Tuning a nanobody against a bacterial TrmH family RNA methyltransferase

The target is a bacterial TrmH family RNA methyltransferase: MELRSFLELNEGMALRFIVDCLQAVEMNWSFEDKRAESLSILIEVLTWAGLHRSEKVRELTTLPQRIPADPSYHQYMTLVAPIERAFGRGVTDPDILARSSDRDEAIGQVLPLVLVVDNLRSAFNVGSIFRISECFGVSHLYLCGYTATPEQDKLKKASMGTDSLQAWSWEPHSKDVLAKLKADGYRIYALETSEQAKNIQQFKFPKEPTALVFGNERFGIENNLMELCDGVLEIPCQGRKNSLNVAVSLGIACYEWRSQYLT

The starting nanobody, numbered sequentially rather than by an antibody scheme: QVQLQESGGGLVQAGGSLRLSCAASGTLFSVYAMGWYRQAPGKQREWVAGISSFDRTKYADFVKGRFTISRDNAKNTVFLQMNSLKPEDTAVYYCNRQKNWSGGALDPWGKGTQVTVSS

This is the structural model for those sequences.
């Protein structure tokens, strides 16, 4: 990109180009030579920004003066992350958490734990559930009803590639899935806050194949589905909020179940 | 860990039929999606067919209409009925647990079972 071409960009395109330069520095941070090159390009583009017709673009020309001479990653991101958010482009968790240090193969066995996702609204939460499932050796995910499946990009990004590692299937009705699991000898527990719920920390799981069921973020699990459950479990909250995010709750439940199963 | 054993291969003339079996061990078979794959000499392994725990099936285009995948959860077994066999179907056939009914093998490969179709 040359100065002349940059100055011809409208406000939106010029800001996008600057944000791309900011992100290139972050992406290259672990490689000293590439970091230095990306930083040099960024500073040059920010100098050009002072000549742009847009006031919002021109305001960014002062940013180089605020960057220390040899900044730490923390110092750089303290200045840059708010700018990226302000212009409508943030780095997602998959972009930040991508790691080359992942194992080639899982180190543990697949466990007799099945998850049934009953009409979850958030594709991001479903993606998080894939990560949790792969991490804890969950044998299968049933995605039911309008629950997002791995065909959605937002789910794929949130799953960090675990949608390619974790076994799953889609079924239109959670009730049919629970009926099958019950016929197959699974113990079935709903994760939900209610008066009848038992504190998961005090509950003793049988050492048997187990299914955990959780539903919509706002409306929970319907009564006809609850009738197929062997119990209802909750993670008690001591604050003013009475529940956690569904994926966080599932992670705690999977950890507790696995801890008991393996001891 | 699922242990899988393929069987039922053999030598057959073109136009003939074979039924392959895949015996699985363990208590988790009934929730798994299962599939068949094949590898001819000098070629890459390719997906043939898959079946979900609710008997949803899918087939590769090259075998559609000639092969039928099925399962018997009581016996922990998956089958591949192969009809109208062609010399091009000659390969070692493998079964595997799959990510879903559309493919995506998850486990180490077994020894497979040889299918040879003579012209």
């Amino acid at each position: 990109m040359e100065l002349r071409s940059f100055l011809e960009l409208n406000e939106g395109m010029a800001l996008r180009f600057i944000v791309d330069c900011l992100q290139a520095v972050e992406m290259n941070w672990s490689f000293e030579d590439k970091r230095a090159e990306s930083l040099s390009i960024l500073i040059e583009v920010l100098t050009w920004a002072g000549l742009h017709r847009s006031e919002k673009v021109r305001e960014l020309t002062t940013l180089p003066q605020r960057i220390p001479a040899d900044p730490s990653y923390h110092q750089y991101m303290t200045l840059v992350a708010p700018i990226e958010r302000a212009f409508g482009r943030g780095v997602t968790d998959p972009d930040i958490l991508a790691r080359s240090s992942d194992r080639d193969e899982a180190i543990g066995q697949v466990l007799p734990l099945v998850l049934v996702v009953d009409n979850l609204r958030s594709a991001f939460n479903v993606g998080s559930i894939f990560r949790i499932s792969e991490c804890f050796g969950v044998s299968h995910l049933y995605l039911c009803g309008y629950t997002a499946t791995p065909e959605q990009d937002k789910l794929k990004k949130a799953s960090m590639g675990t949608d390619s590692l974790q076994a799953w299937s889609w079924e239109p009705h959670s009730k049919d899935v629970l009926a099958k699991l019950k016929a197959d000898g699974y113990r079935i527990y709903a994760l939900e806050t209610s008066e009848q719920a038992k504190n998961i920390q005090q509950f003793k799981f049988p050492k048997e194949p187990t299914a955990l069921v959780f539903g919509n973020e706002r409306f929970g699990i319907e009564n006809n589905l609850m009738e197929l459950c062997d119990g209802v479990l909750e993670i008690p909250c001591q604050g003013r909020k009475n529940s956690l995010n569904v994926a966080v709750s599932l992670g705690i439940a999977c950890y507790e179940w696995r801890s008991q199963y393996l001891t | 860990q699922v242990q899988l054993q393929e069987s039922g291969g053999g030598l057959v003339q073109a136009g003939g039929s074979l039924r392959l079996s895949c015996a699985a061990s363990g208590t988790l078979f009934s929730v798994y999606a299962m599939g068949w794959y094949r590898q001819a000499p000098g070629k890459q392994r390719e997906w043939v067919a898959g079946i979900s725990s609710f008997d949803r099936t899918k087939y590769a285009d090259f075998v559609k209409g000639r092969f039928t995948i099925s399962r018997d959860n009581a016996k922990n077994t998956v089958f591949l009925q192969m009809n109208s066999l062609k010399p091009e179907d000659t390969a070692v056939y493998y079964c595997n647990r799959q990510k879903n009914w559309s493919g995506g093998a998850l486990d180490p490969w077994g020894k497979g079972t040889q299918v040879t179709v003579s012209s």

All structures and binding effects here are computed predictions, not experimental measurements.

The first mutant is V31I/R56S. Binder Val31 nestles against the target's Val114, His140 and Tyr186 and hydrogen bonds to His140 through its backbone, while binder Arg56 forms a salt bridge with target Glu171. How would these mutations change the interaction?

Result: They are predicted to weaken it greatly, so the starting design stays. The mutant has no reliable modelled placement on the target. Isoleucine may crowd the valine's niche, and serine cannot make the salt bridge, but this pair alone cannot separate those effects.

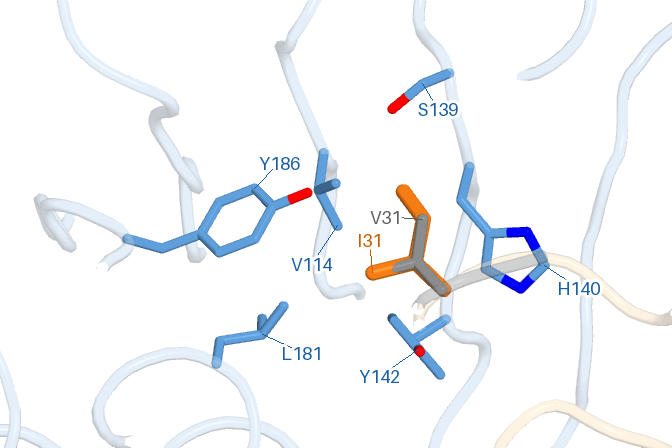
V31I overlaid on the earlier pose, with the old side chain gray, the new one orange, and target residues including Val114, His140 and Tyr186 blue. Only one of the repeated predictions is pictured each time, with dashes for its possible hydrogen bonds; a bond that most other predictions lack is treated as absent in the text.

Binder Asn100 rests against target Trp168. Imagine a version that differs only by N100I: how would its affinity compare?

Result: Predicted affinity is far lower, and Asn100 stays. No convincing complex emerges. A hydrophobic residue might seem a natural partner for tryptophan, but isoleucine branches close to the backbone and may disrupt a loop shape that asparagine allows.

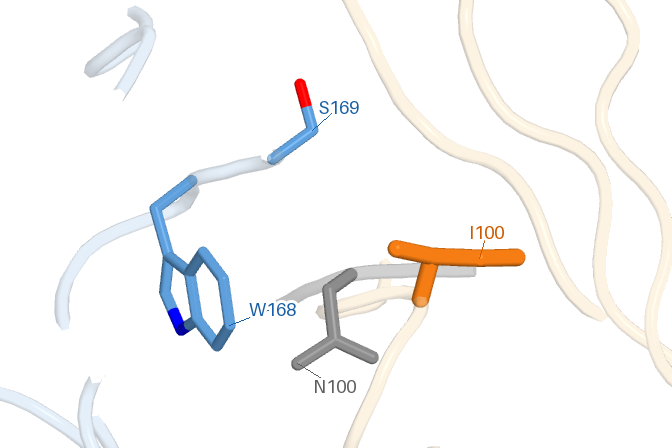
N100I beside target Trp168 and Ser169.

Next door in the CDR3 loop, binder Lys99 leans on target Ser164 and makes a backbone-to-backbone hydrogen bond with Trp168. What is the expected outcome of K99V?

Result: Binding is predicted to improve, and K99V is carried forward. Val99 keeps the same packing and hydrogen bond, so the contacts do not explain the gain. Valine favors an extended backbone, which may steady the pairing with the target strand carrying Trp168.

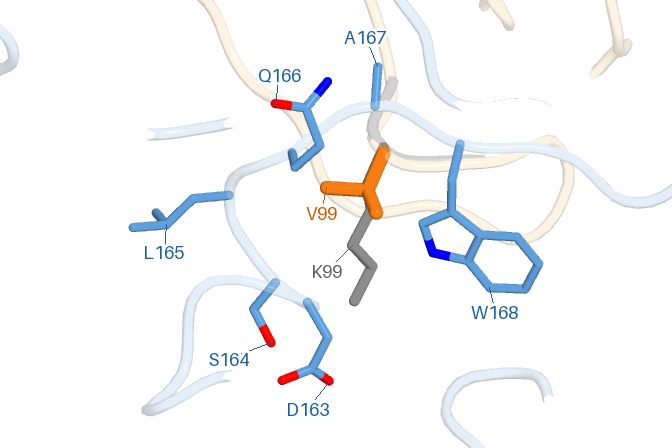
K99V alongside the target segment from Asp163 to Trp168.

In the best design so far, binder Val31 touches target His140 and Tyr186, with its backbone bonded to His140. Is V31K worth making?

Result: Probably not; binding is predicted to fall sharply, and Val31 stays. The model finds no dependable bound arrangement. A long, charged lysine is probably hard to accommodate where a compact, nonpolar side chain sits against rings.

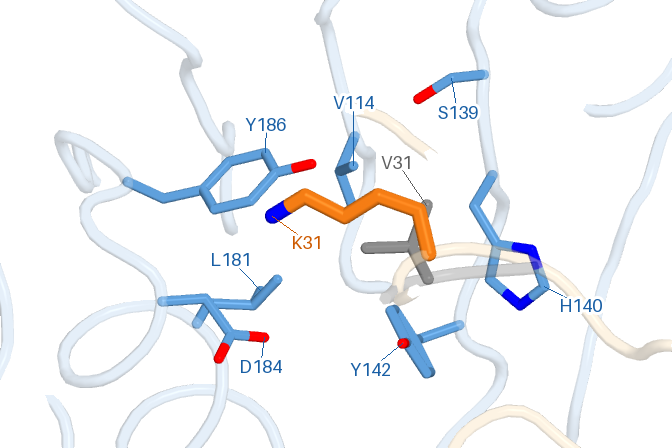
V31K overlaid on the earlier pose, among target Val114, His140, Asp184 and Tyr186.

Binder Phe54, in CDR2, lies against target Tyr142, Glu171, Asp176, Val177 and Lys180. Would the F54E mutant outcompete the best design so far?

Result: No, it is predicted to lose by a wide margin, so Phe54 remains. Its position on the target becomes uncertain. The likely cost is twofold: the ring's broad packing surface disappears, and a negative charge arrives near the target's acidic Glu171 and Asp176.

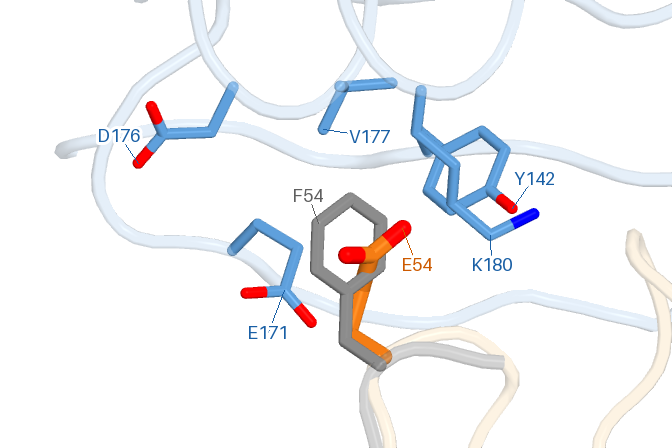
F54E overlaid on the earlier pose, with target Tyr142, Glu171, Asp176, Val177 and Lys180.

Binder Gln98 only grazes target Ala167. If Q98H were made, would binding suffer?

Result: Yes, predicted binding suffers, and the mutation is dropped. His98 makes similarly faint contact, and binder Trp101 even gains packing against target Ser169. These contacts offer no clear reason for the decline.

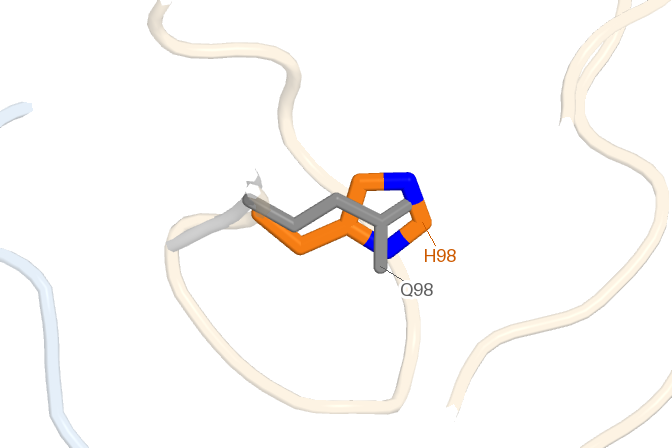
Q98H, with no target residue near enough to be drawn.

Binder Arg56 still pairs its positive charge with target Glu171. How would R56S on its own change the interaction?

Result: It is predicted to weaken it, so Arg56 stays. Ser56 has no lasting contact with the target, which suggests that the salt bridge is useful. The drop is smaller than for V31I/R56S, hinting that V31I does harm of its own, although that mutant also lacks K99V.

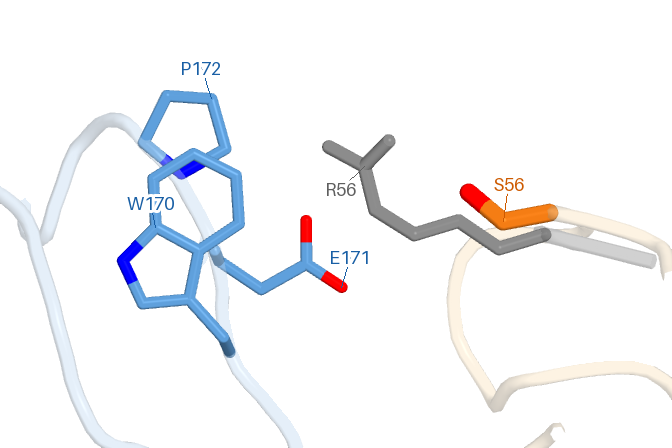
R56S near target Trp170, Glu171 and Pro172.

Binder Ser53 hydrogen bonds to target Tyr142, while binder Val99 touches target Ser164 and pairs with the backbone of Trp168. How would the affinity of a version carrying S53N/V99I compare?

Result: Expected affinity is much lower, and neither mutation is kept. There is no trustworthy bound structure to inspect. Both side chains grow, so crowding is plausible, but either or both could be responsible.

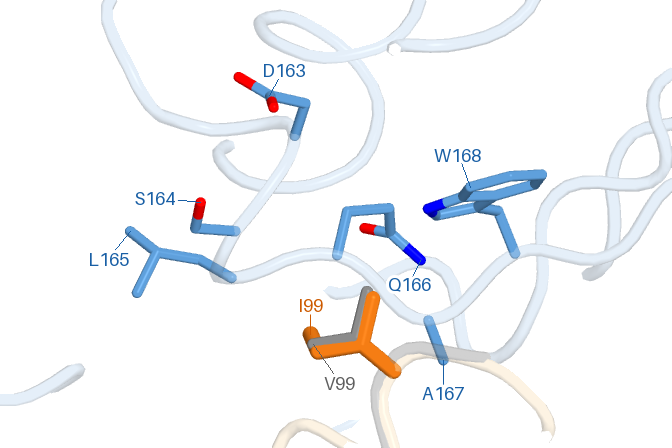
The V99I mutation beside target Ser164, Ala167 and Trp168.

S53I replaces the small binder serine that bonds to target Tyr142 with a larger, nonpolar residue. What binding outcome should we expect?

Result: Binding is predicted to be severely impaired, and Ser53 stays. The nanobody no longer settles into a clear position. Isoleucine has no hydroxyl to offer the tyrosine and probably needs more room than this spot provides.

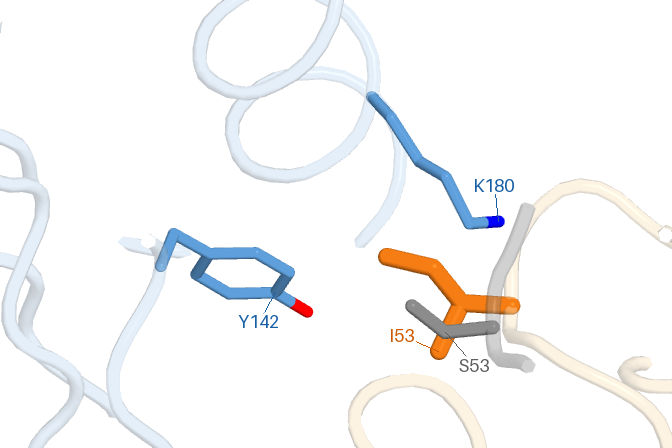
S53I near target Tyr142 and Lys180.

In CDR1, binder Tyr32 sits against target Ser139. Y32F removes its hydroxyl and leaves the ring. Is it worth it?

Result: Probably, yes. A gain in binding is predicted, and Y32F joins K99V in the best design so far. Phe32 only brushes Ser139, but binder Arg56 now packs against target Trp170 and hydrogen bonds to its backbone. Losing the hydroxyl may let the nanobody seat itself a little differently, with the benefit appearing in another loop.

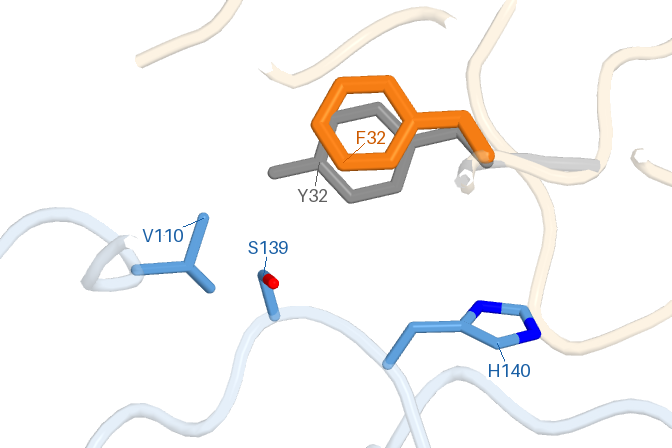
Y32F with target Val110, Ser139 and His140.

F54L/N100E changes both the binder ring that spans target Tyr142, Glu171, Asp176, Val177 and Lys180 and the binder asparagine beside target Trp168. Would this mutant outcompete the best design so far?

Result: No, it is expected to lose heavily and is set aside. No credible binding geometry is found. Leucine may cover the patch less well than a flat ring, and glutamate may sit poorly beside tryptophan, though their separate effects are unknown.

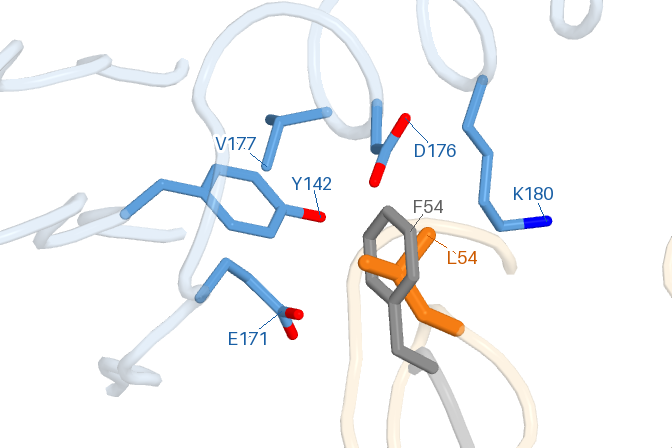
The F54L mutation among target Tyr142, Glu171, Asp176, Val177 and Lys180.

Binder Arg56 now engages both Trp170 and Glu171 on the target, while binder Arg97 skims target Val110, Ser139 and Ala167. If R56H/R97K were made, would binding suffer?

Result: Yes, modelled binding suffers, and both arginines stay. His56 hydrogen bonds to Glu171 in place of the salt bridge and loses Trp170, while Lys97 keeps only a light touch on Ala167. Binder Phe32 gains packing against target Ser139, but binder Leu106 loses it against Ala167. Histidine's shorter reach and mostly neutral ring may be the problem, in line with R56S, although R97K could contribute.

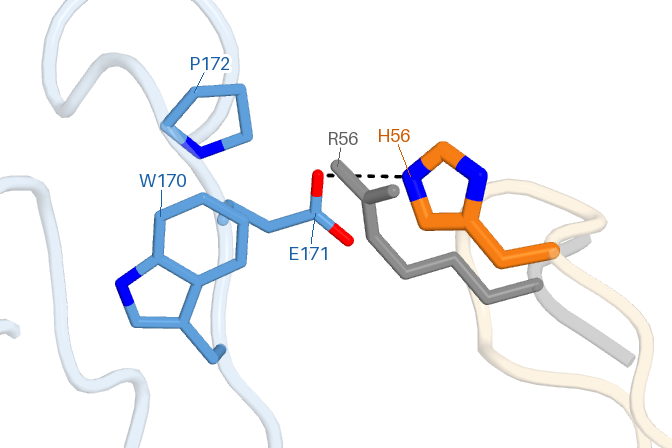
The R56H mutation beside target Trp170, Glu171 and Pro172.

Binder Thr27 has no persistent contact with the target, and its neighbor Leu28 rests on target Pro112. How would T27V/L28A change the interaction?

Result: The pair is predicted to strengthen it, and both mutations are carried forward. Val27 takes over the packing against Pro112, while Ala28 lightly touches target Pro112, Ser139 and Tyr186. Binder Gln1 gains a hydrogen bond to the backbone of target Ala106, though Arg56 gives up its Trp170 contacts. Moving the hydrophobic bulk one position along may fit the loop better to the proline, but neither mutation can be credited alone.

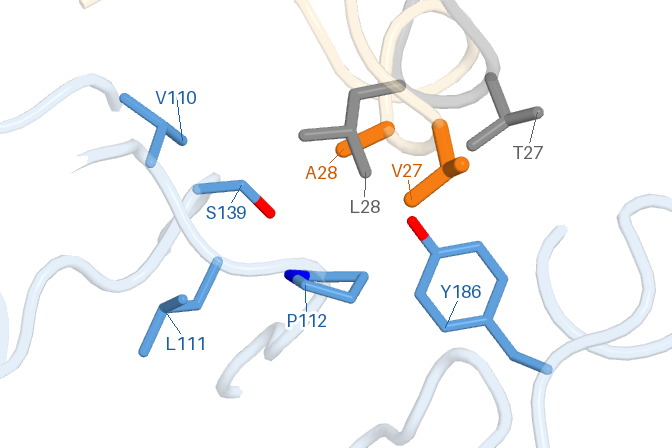
T27V/L28A with target Val110, Pro112, Ser139 and Tyr186.

Binder Val27 now sits on target Pro112. Picture the same design with V27I, just one carbon larger: how would its affinity compare?

Result: Predicted affinity is lower, so Val27 stays. Ile27 loses the proline and only grazes target Val110, and the bond from binder Gln1 to target Ala106 disappears. This spot seems to depend on size and shape as well as hydrophobicity.

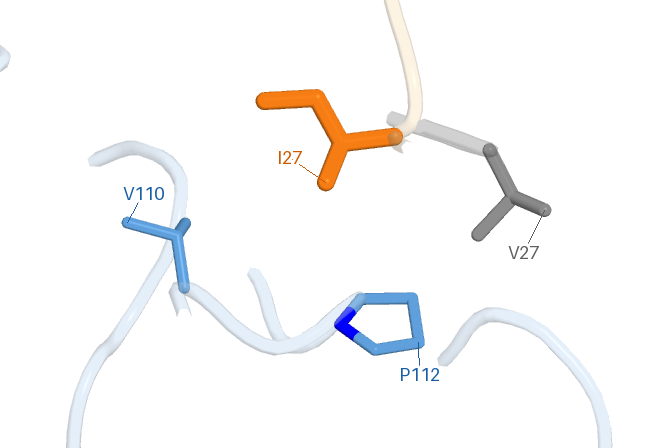
V27I near target Val110 and Pro112.

Binder Phe54 still covers the target patch around Tyr142 and Val177, and binder Leu106 lies against target Leu165 and Ala167. What is the expected outcome of F54Y/L106N?

Result: Binding is predicted to be greatly impaired, and neither mutation is kept. The complex is too uncertain to read contacts from. Both mutations put polar groups where nonpolar side chains do the packing, which could be costly at either site.

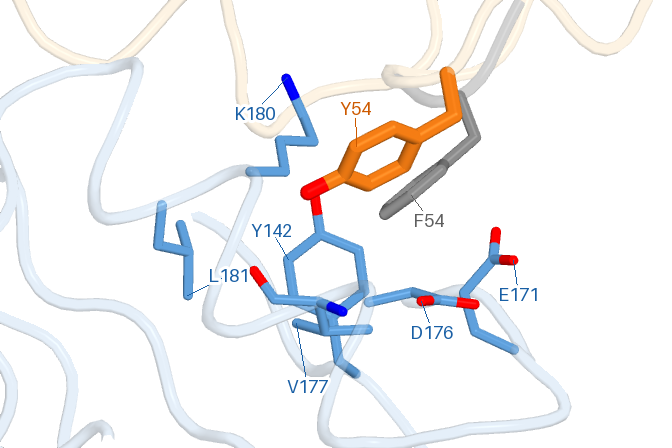
The F54Y mutation overlaid on the earlier pose, with target Tyr142, Glu171, Val177 and Lys180.

Binder Ser53 retains its hydrogen bond to target Tyr142. Is swapping it for a compact hydrophobic residue, S53V, worthwhile?

Result: Probably not; binding is predicted to fall steeply, and Ser53 stays. Val53 packs against target His140 and Tyr142, but the hydrogen bond is gone. Binder Val31 also loses its packing with both residues, and binder Phe54 loses Tyr142. Valine appears to gain contacts by displacing its neighbors, which fits the poor showing of the other mutants with a larger residue here.

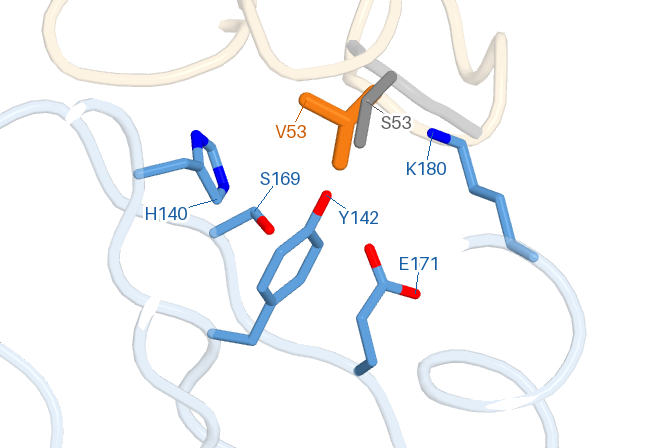
S53V with target His140, Tyr142, Glu171 and Lys180.

The best design overall carries T27V/L28A/Y32F/K99V. It is predicted to bind far better than the starting nanobody, and its interface is modelled with confidence.

Its sequence is: QVQLQESGGGLVQAGGSLRLSCAASGVAFSVFAMGWYRQAPGKQREWVAGISSFDRTKYADFVKGRFTISRDNAKNTVFLQMNSLKPEDTAVYYCNRQVNWSGGALDPWGKGTQVTVSS

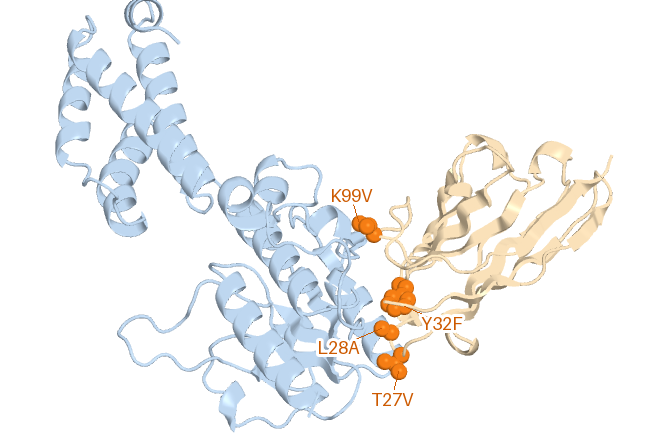
The final complex, with the target pale blue, the binder pale orange and the side chains of T27V/L28A/Y32F/K99V as orange spheres.

So what does this target want from a binder? The predictions favor a close fit around its His140 and Tyr142. The nanobody supplies a compact hydrophobic Val31, a small hydrogen-bonding Ser53 and an aromatic Phe54 that also reaches the target helix bearing Val177. Polar contacts flank this core: binder Arg56 provides a long, positive partner for target Glu171, and binder Ser30, never varied here, bonds to target Lys180 and Asp184.

Along the target's Ser164 to Trp168 stretch, the favored CDR3 has valine at position 99, where the backbones pair, and retains Asn100 and the nonpolar Leu106. In CDR1, the predictions prefer Val27 with a small Ala28 at target Pro112, and phenylalanine over tyrosine at position 32, which in the final design rests on target Val110. Binder Gln1 adds hydrogen bonds to the target backbone at Ala106 and Gly108.

The predictions argue against lysine at binder position 31, an acid at 54, extra bulk at 53, shorter replacements for Arg56, histidine at 98, and isoleucine at 27 or 100. They favor leaving the core intact and making modest adjustments to the shape of the loops around it.